The target is the molybdopterin synthase sulfur carrier subunit from a Chloroflexota bacterium.

Target sequence: MPTIRIPTPLRPFTGGATEVAIAGTTVAEAMRDLTAQHPQLQQHLYGSDGELRAFVNIFLDSEDVRHLQGTATPLPASARLRIVPSVAGGTKMQTSSVHRKAPAALQSGATQSPNNSTKIAP

Starting binder sequence: QTLEEIKKKALKRIEKYDKEGKEYSFYMTLRDKKTGKELGFWAGYNKKENYEDPDYRAFILSKKEIKELFEKLIKKVKEGKIEFLEFNEIVN

Folding the sequences together gives this model.
């Protein structure tokens, strides 16, 4: 059964659960099952147009599904999804995060980190 | 409500929750007025580095960084470059 990992800021809306078991054969179905289980997530994941918010990313393993088939991406039976907040949009929303180090060396998906952009380059 | 009012509230809440040992986070949605596209980000304040959740750690900002972020956004709104749409806060 697929699972989805909930990022820290959303955990009050899943009763503190860090992972939720979800049903569905696509990312779209899994996300709708997640919000059916935890309705308070709806407003934080979806905009008023009914689409996922631009700053809400879904990863299947190490791949952002937007680089796959989007929400139509098929899910293996043991898929591990993650909701990853990000900065999004056409104009860069620069923050003062250029001096931050990513803590990804410990548990953020093995040694491969092709988009380990949590480490902000100068 | 305006971004200036939101900034004042957010900075007061950061001071309060810092003393209480609670995590504080928020997200905003904005619109780029040139392209019409939605922009957005999440940010949080926590004295501790959040190694428990590597997917969120990049968005933990200092008090100074959050103040500078609001000042930058307020300036861009006044310059007509972005439009403020939505602010939501989360306390944990």
């Amino acid at each position: 059964m697929p699972t989805i990992r909930i990022p820290t800021p959303l955990r009050p809306f899943t009763g503190g659960a860090t992972e939720v078991a979800i049903a569905g054969t696509t990312v779209a179905e899994a996300m709708r099952d997640l919000t059916a289980q935890h309705p308070q997530l709806q407003q934080h994941l979806y905009g008023s147009d009914g689409e996922l918010r631009a700053f809400v990313n879904i990863f299947l393993d190490s791949e952002d599904v937007r680089h796959l088939q989007g929400t139509a991406t098929p899910l293996p039976a043991s898929a591990r999804l993650r909701i990853v907040p990000s900065v999004a949009g056409g104009t860069k929303m620069q923050t003062s995060s250029v001096h931050r180090k990513a803590p990804a060396a410990l548990q953020s998906g093995a040694t491969q980190s092709p988009n380990n952009s949590t480490k902000i380059a100068p | 409500q305006t971004l200036e009012e939101i900034k004042k509230k957010a900075l007061k809440r950061i001071e309060k929750y810092d003393k209480e040992g609670k995590e504080y986070s928020f997200y905003m949605t904005l619109r780029d007025k040139k392209t019409g596209k939605e922009l957005g980000f999440w940010a949080g304040y926590n004295k501790k580095e959040n190694y428990e959740d590597p997917d969120y750690r990049a968005f933990i900002l200092s008090k100074k960084e959050i103040k500078e972020l609001f000042e930058k956004l307020i300036k861009k709104v006044k310059e007509g470059k972005i439009e403020f749409l939505e602010f939501n806060e989360i306390v944990n």

All structures and binding effects described here were computed, and none was measured.

The first variant was M28W/D32Q/W42T. The binder's W42, in a loop, lay against target P9, L10, F55 and P85, while on its first strand M28 only grazed target F55 and D32 had no steady partner. The variant was far inferior to the starting design by the score, and no reliable binding pose emerged. Threonine probably could not cover the hydrophobic patch that tryptophan had, though the bulk added at 28 may also have mattered. The starting design remained the incumbent.

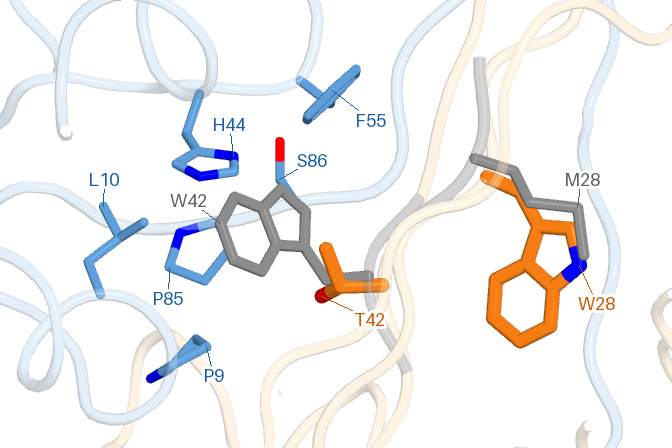
W42T and M28W, overlaid on the earlier pose near target P9, L10, F55 and P85, with old side chains gray, new ones orange and target residues blue. In every panel, a dashed line is a polar contact in that particular model; the text follows the consensus of the predictions, so the two can differ.

L39G/W42L/Y56L tried leucine at that loop position. It also replaced L39, which brushed target G89 and T91 from the second strand, and Y56, which rested on target T8 and P9 from the second helix. These swaps were predicted to diminish binding. In a shifted pose, L42 no longer reached target L10, L56 traded target T8 for P85, and G39 made only light contacts. Leucine kept the hydrophobic character of the aromatics but perhaps offered too little surface.

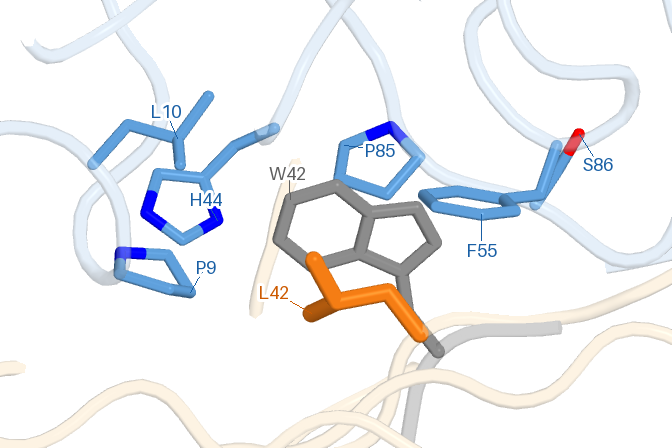
W42L beside target P9, L10, F55 and P85.

Next came F41Y/D53M/E86Y. The binder's F41 leaned on target V87, and its E86 formed a salt bridge with target R53. Its loop residue D53 paired with target R5 and R11 and hydrogen-bonded to target T8, backbone included. Predicted binding fell sharply, and the binder could not be placed with confidence. Removing acids that faced arginines was a likely cause, although no single swap could be blamed.

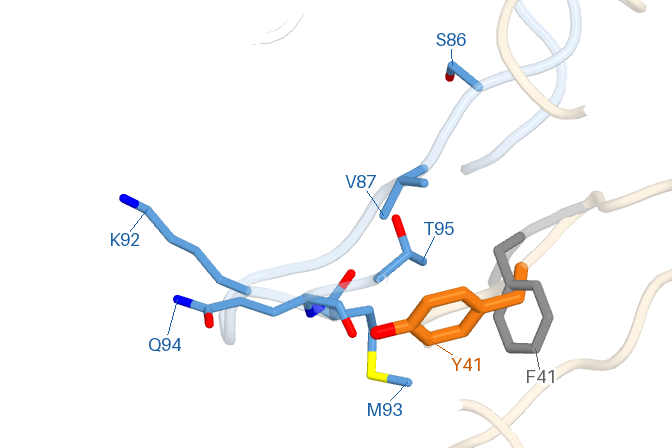
F41Y, overlaid on the earlier pose near target S86, V87 and K92.

E23Y/A43P changed two binder loop residues: E23, which just reached target T8, and A43, which had no lasting contact. The variant was about level with the incumbent by the score and was not kept. The pose moved, Y23 settled on target T8 and P9, and binder K76 met target M93, while P43 stayed unengaged. The extra packing brought no evident advantage.

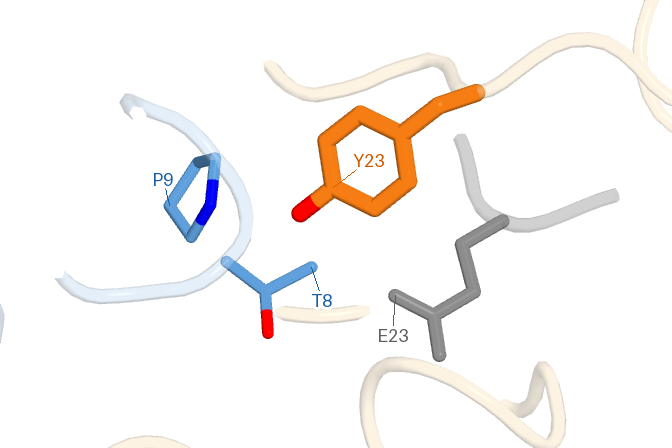
E23Y next to target T8 and P9.

In G40L/D55Y, the binder's G40 had sat close to target F55 and S86 through A88. Its D55, on the second helix, had formed salt bridges with target R5 and R82 and touched target V84. The pair was predicted to diminish binding greatly, leaving no dependable pose. Leucine may have crowded a space suited to glycine, and tyrosine could not supply the charge that had matched the arginines.

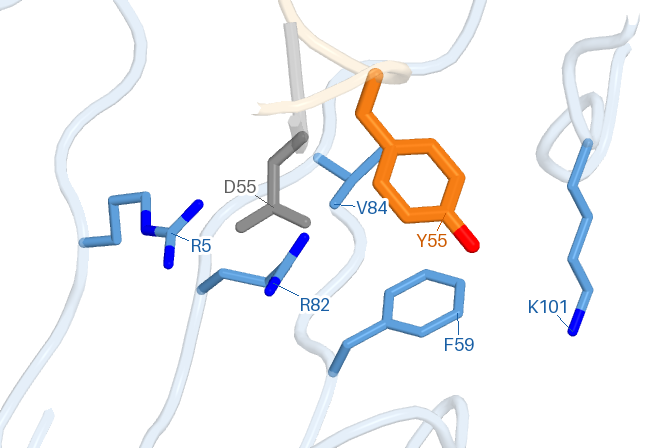
D55Y near target R5, R82 and V84.

D32T/D53L/E68T replaced D53, the binder's link to target R5, T8 and R11, along with two acids that had no regular target partner. By the score it was far inferior, and its placement was uncertain. D53L was the natural suspect, since leucine resembles aspartate in shape but can form neither salt bridges nor side-chain hydrogen bonds.

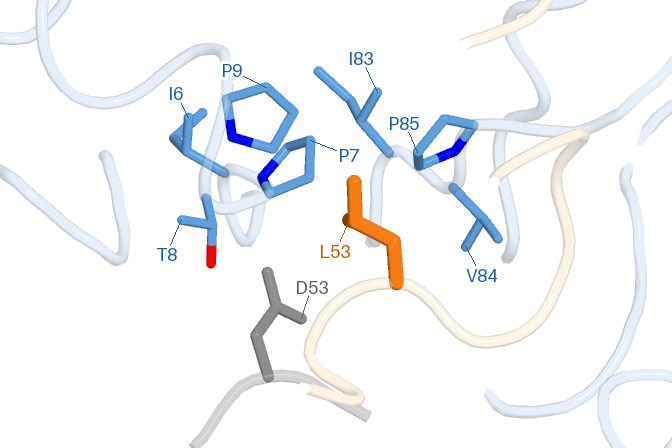
D53L, overlaid on the earlier pose near target P7, T8 and P9.

D53N/A58V made a subtler change at the same site, turning the acid into its amide, and enlarged A58, a helix residue with no steady contact. The result was inferior by the score. N53 held on to nothing as the pose shifted. V58 reached target P85, but binder F59 left that proline for target K101 and A102, and binder D55 and Y56 lost some packing. Hydrogen-bonding ability without the negative charge seemed insufficient at 53.

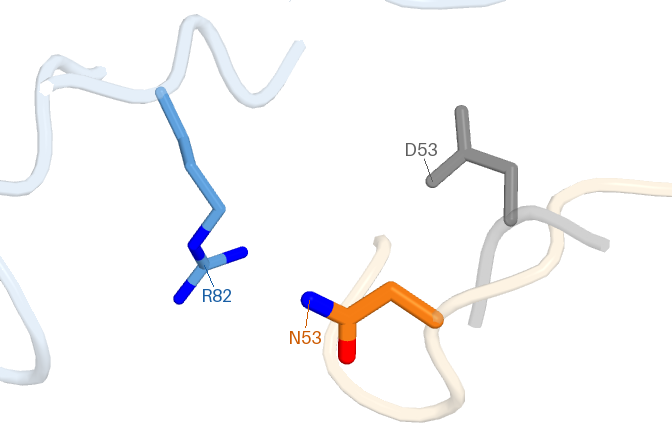
D53N near target R82, with the old binder overlaid on the new pose.

W42V/D53G shrank both the tryptophan on the target's hydrophobic patch and the aspartate between target R5 and R11. This was predicted to diminish binding, and no trustworthy pose was found. Valine offered little surface and glycine no charge, so either loss could have been responsible.

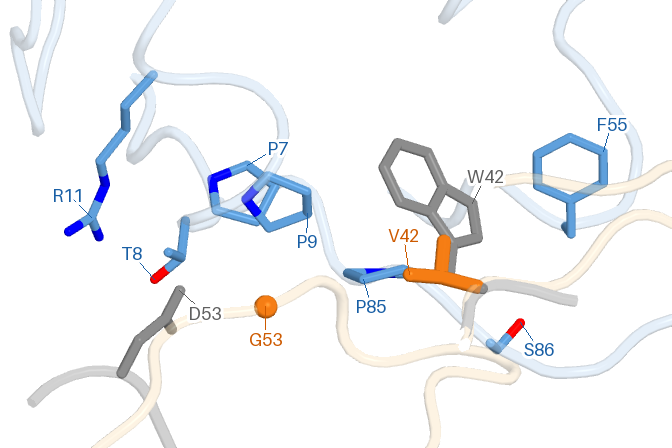
W42V and D53G, overlaid on the earlier pose near target T8, P9, R11, F55 and P85.

W42Y/D53S/K72R put an aromatic and a small polar residue at those same sites, and also changed K72, which had no stable contact from the binder's third helix. It proved inferior to the incumbent by the score. In an altered pose, Y42 packed against target P9, F55 and P85 and hydrogen-bonded to the backbone of target H44, S86 and A88, but missed target L10. S53 found no partner, R72 only skimmed target S108, and binder D55 lost its salt bridge to target R82. The new hydrogen bonds apparently did not make up for the lost charge pairs and packing.

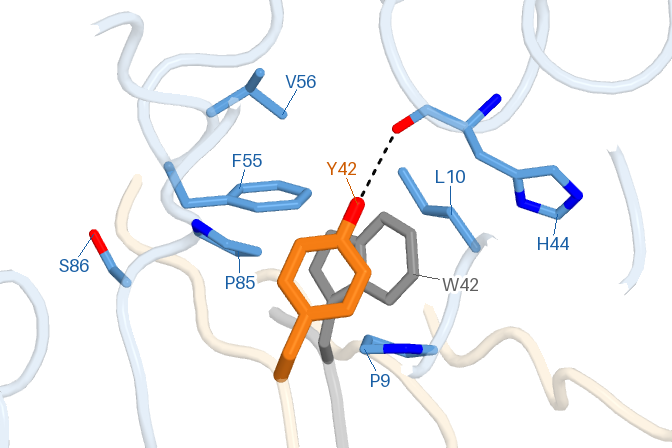
W42Y among target P9, H44, F55, P85 and S86.

L39Q/G40I/E65L altered the binder's second strand, where L39 and G40 lightly touched the target loop around A88 and G89, plus the unengaged E65. Predicted binding dropped steeply, with no credible pose. As with leucine earlier, a large side chain at 40 may have kept the strand away from the target.

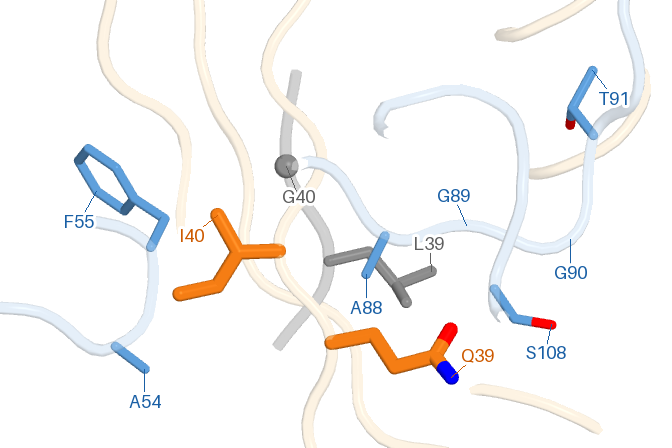
L39Q and G40I near target F55, A88, G89 and T91.

G40M/L69S offered a more flexible side chain at that glycine and changed L69, a third-helix residue with no steady target contact. This variant was far inferior by the score and also lacked a settled pose. Flexibility seemed not to relieve the crowding at 40, though losing a leucine could have weakened the binder's own fold.

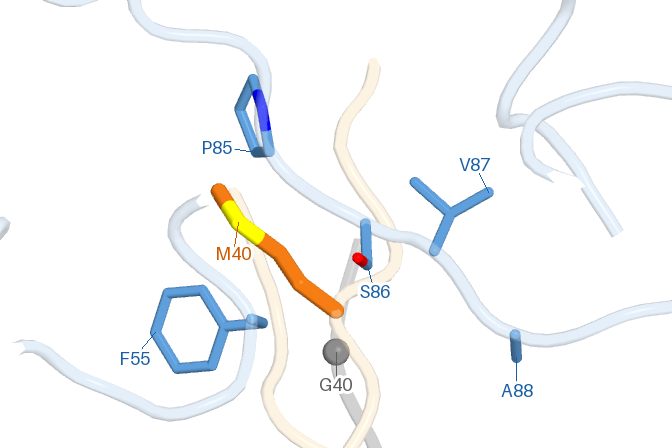
G40M beside target F55 and P85 through A88.

L61M/E68I/I90V changed two residues without regular contacts and trimmed I90, which lay on target P9 and F13 from the binder's third strand. Predicted binding was essentially unchanged, so the incumbent stayed. The pose shifted, V90 kept target F13 but let go of P9, and M61 grazed target A88. Position 90 appeared to tolerate a slightly smaller hydrophobic residue.

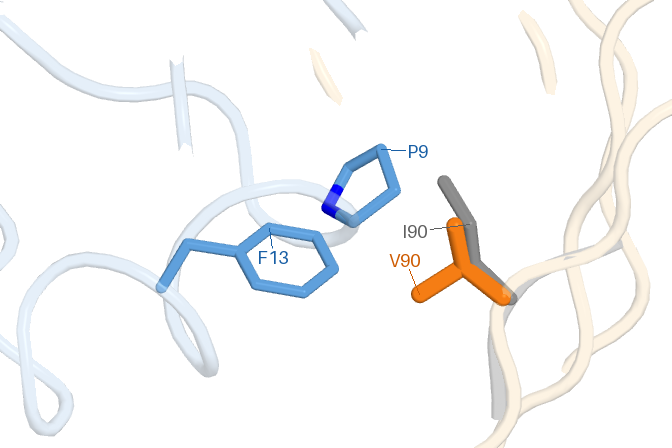
I90V near target P9 and F13, with the old binder overlaid on the new pose.

W42K/F59L replaced two binder aromatics that shared target P85, one from the loop and one from the second helix. The swaps were predicted to diminish binding severely, and the complex had no well-defined arrangement. A charged lysine was probably a poor match for the proline, leucine and phenylalanine under W42. The effect of F59L could not be separated out.

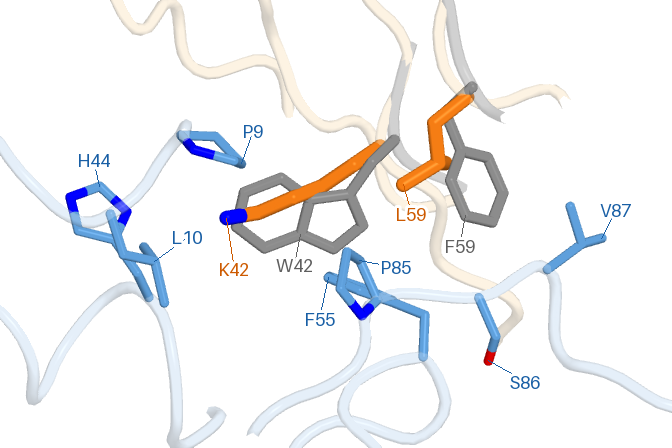
W42K and F59L, overlaid on the earlier pose near target P9, L10, F55 and P85.

Y27L/D32E/E52R centered on the binder's first strand, where Y27 hydrogen-bonded to target H44 and packed against both H44 and F55. Binder E52 had only a glancing contact with target R5, and D32 had no steady one. The score put the variant far below the incumbent, with no reliable pose. Leucine lacked the tyrosine's ring and hydroxyl, and an arginine near target R5 may have added repulsion.

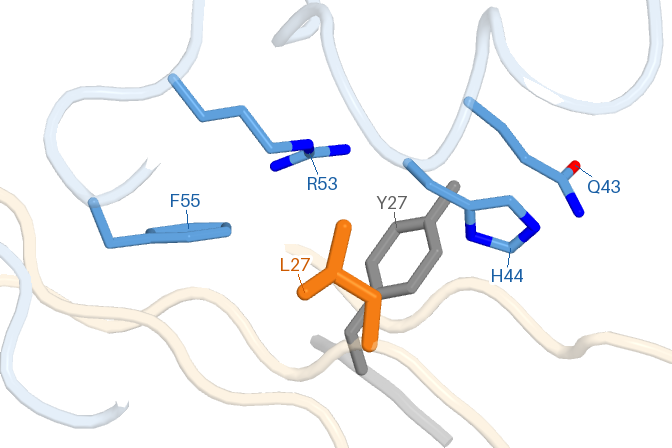
Y27L near target H44, R53 and F55.

E23W/D55R/F59V enlarged the binder residue beside target T8, reversed the charge facing target R5 and R82, and shrank the side chain on target P85. It was far inferior by the score, and its pose could not be trusted. Setting an arginine against other arginines was the most obvious liability, although the other swaps may have contributed.

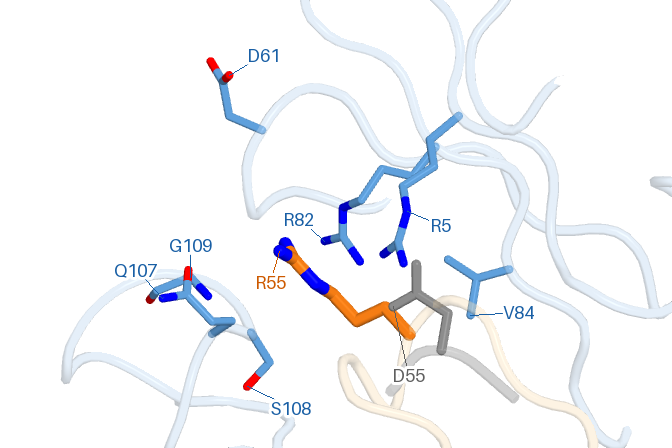
D55R, overlaid on the earlier pose near target R5, R82 and V84.

E23Y/A43P/F59N combined the earlier pair of loop swaps with asparagine in place of the phenylalanine on target P85. It was predicted to boost binding greatly and became the incumbent. N59 hydrogen-bonded to the backbone of target P85 and packed against P85 and V87, while Y23 again covered target T8 and P9 and P43 brushed target V87. As the pose shifted, binder S25 met target P9, F41 met target G89, and G40 formed a backbone hydrogen bond with target G90.

Since E23Y/A43P had been neutral, F59N made the difference, at least in their company. A compact polar side chain may have satisfied the target's backbone while letting the second strand settle against the target loop.

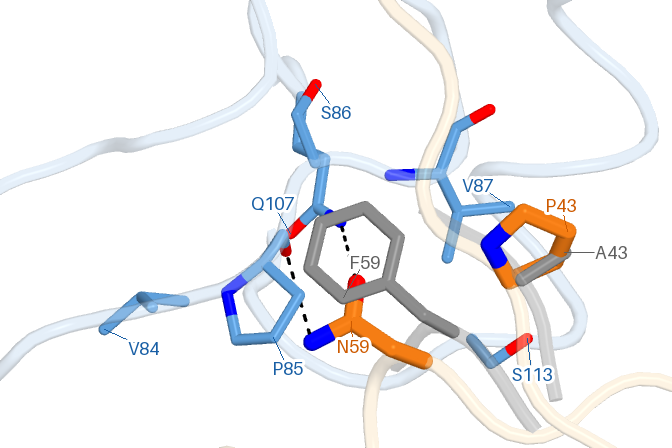
F59N and A43P near target P85, S86 and V87, with the old binder overlaid on the new pose.

L39I/V91Q was built on that new incumbent, in which binder L39 lightly touched target A54, G90 and T91, and V91 grazed target F13. The variant was superior by the score, and both swaps were carried forward. I39 packed against target G89, whereas Q91 remained at the fringe of target F13. Isoleucine favors strands and may have steadied this one against the target's glycines, but neither swap was tested alone.

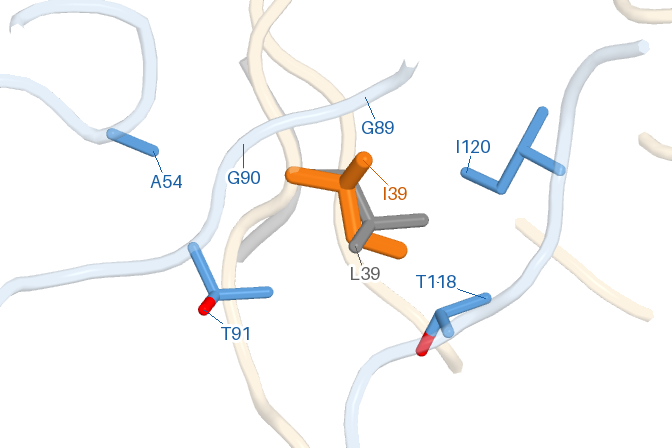
L39I beside target A54, G89, G90 and T91.

G40D/E52G replaced the binder glycine now bonded to the backbone of target G90, along with E52, still only just in reach of target R5. It was predicted to diminish binding substantially, and the incumbent stood. D40 pressed on target F55, and its backbone bonded to target G89 instead. In the shifted pose, G52 had no steady contact, I39 lost target G89, and binder E38 lost its salt bridge with target K92. New contacts from binder Y56 and N59 did not compensate. A side chain at 40 seemed to push the strand out of register.

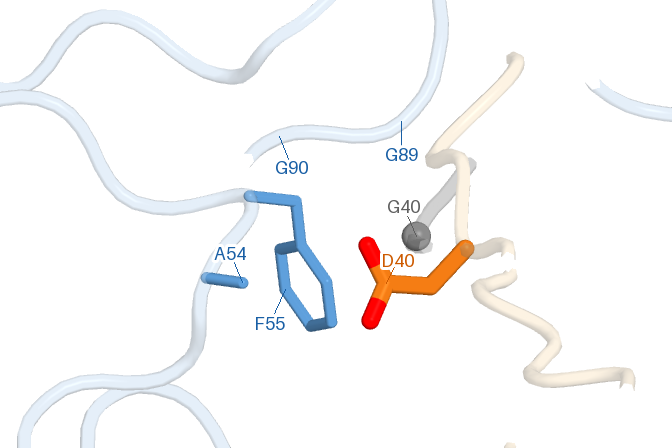
G40D near target A54, F55, G89 and G90.

The best design overall carried E23Y/L39I/A43P/F59N/V91Q. It was far superior to the starting design by the score, and its interface was predicted with confidence.

Final binder sequence: QTLEEIKKKALKRIEKYDKEGKYYSFYMTLRDKKTGKEIGFWPGYNKKENYEDPDYRANILSKKEIKELFEKLIKKVKEGKIEFLEFNEIQN

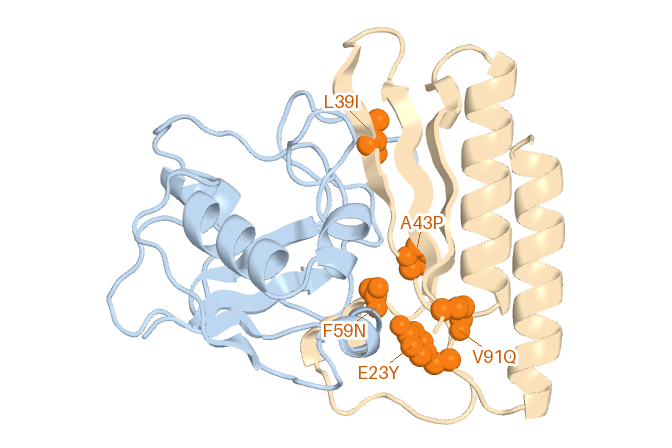
The final complex, with the target pale blue, the binder pale orange and side chains that differ from the start as orange spheres.

For this target, the predictions favor a broad aromatic at binder position 42, with tryptophan covering target P9, L10, F55 and P85. Around it, the best design placed binder Y27 on target H44 and F55, Y23 and Y56 on target T8 and P9, and I90 on target P9 and F13, where valine also seemed acceptable. The target's basic residues appeared to want acids: binder D53 for R5 and R11, D55 for R5 and R82, E86 for R53 and E38 for K92.

Along the target's stretch from P85 to G90, the predictions favor a close fit, with asparagine at binder position 59, glycine at 40, phenylalanine at 41 and probably isoleucine at 39. They argue against any of the tested side chains at 40, a smaller or charged residue at 42, and loss of the negative charge at 53 or 55. Because these swaps always came with others, the advice is firmest at binder positions 40, 42 and 53, where a range of replacements all came with weaker predicted binding.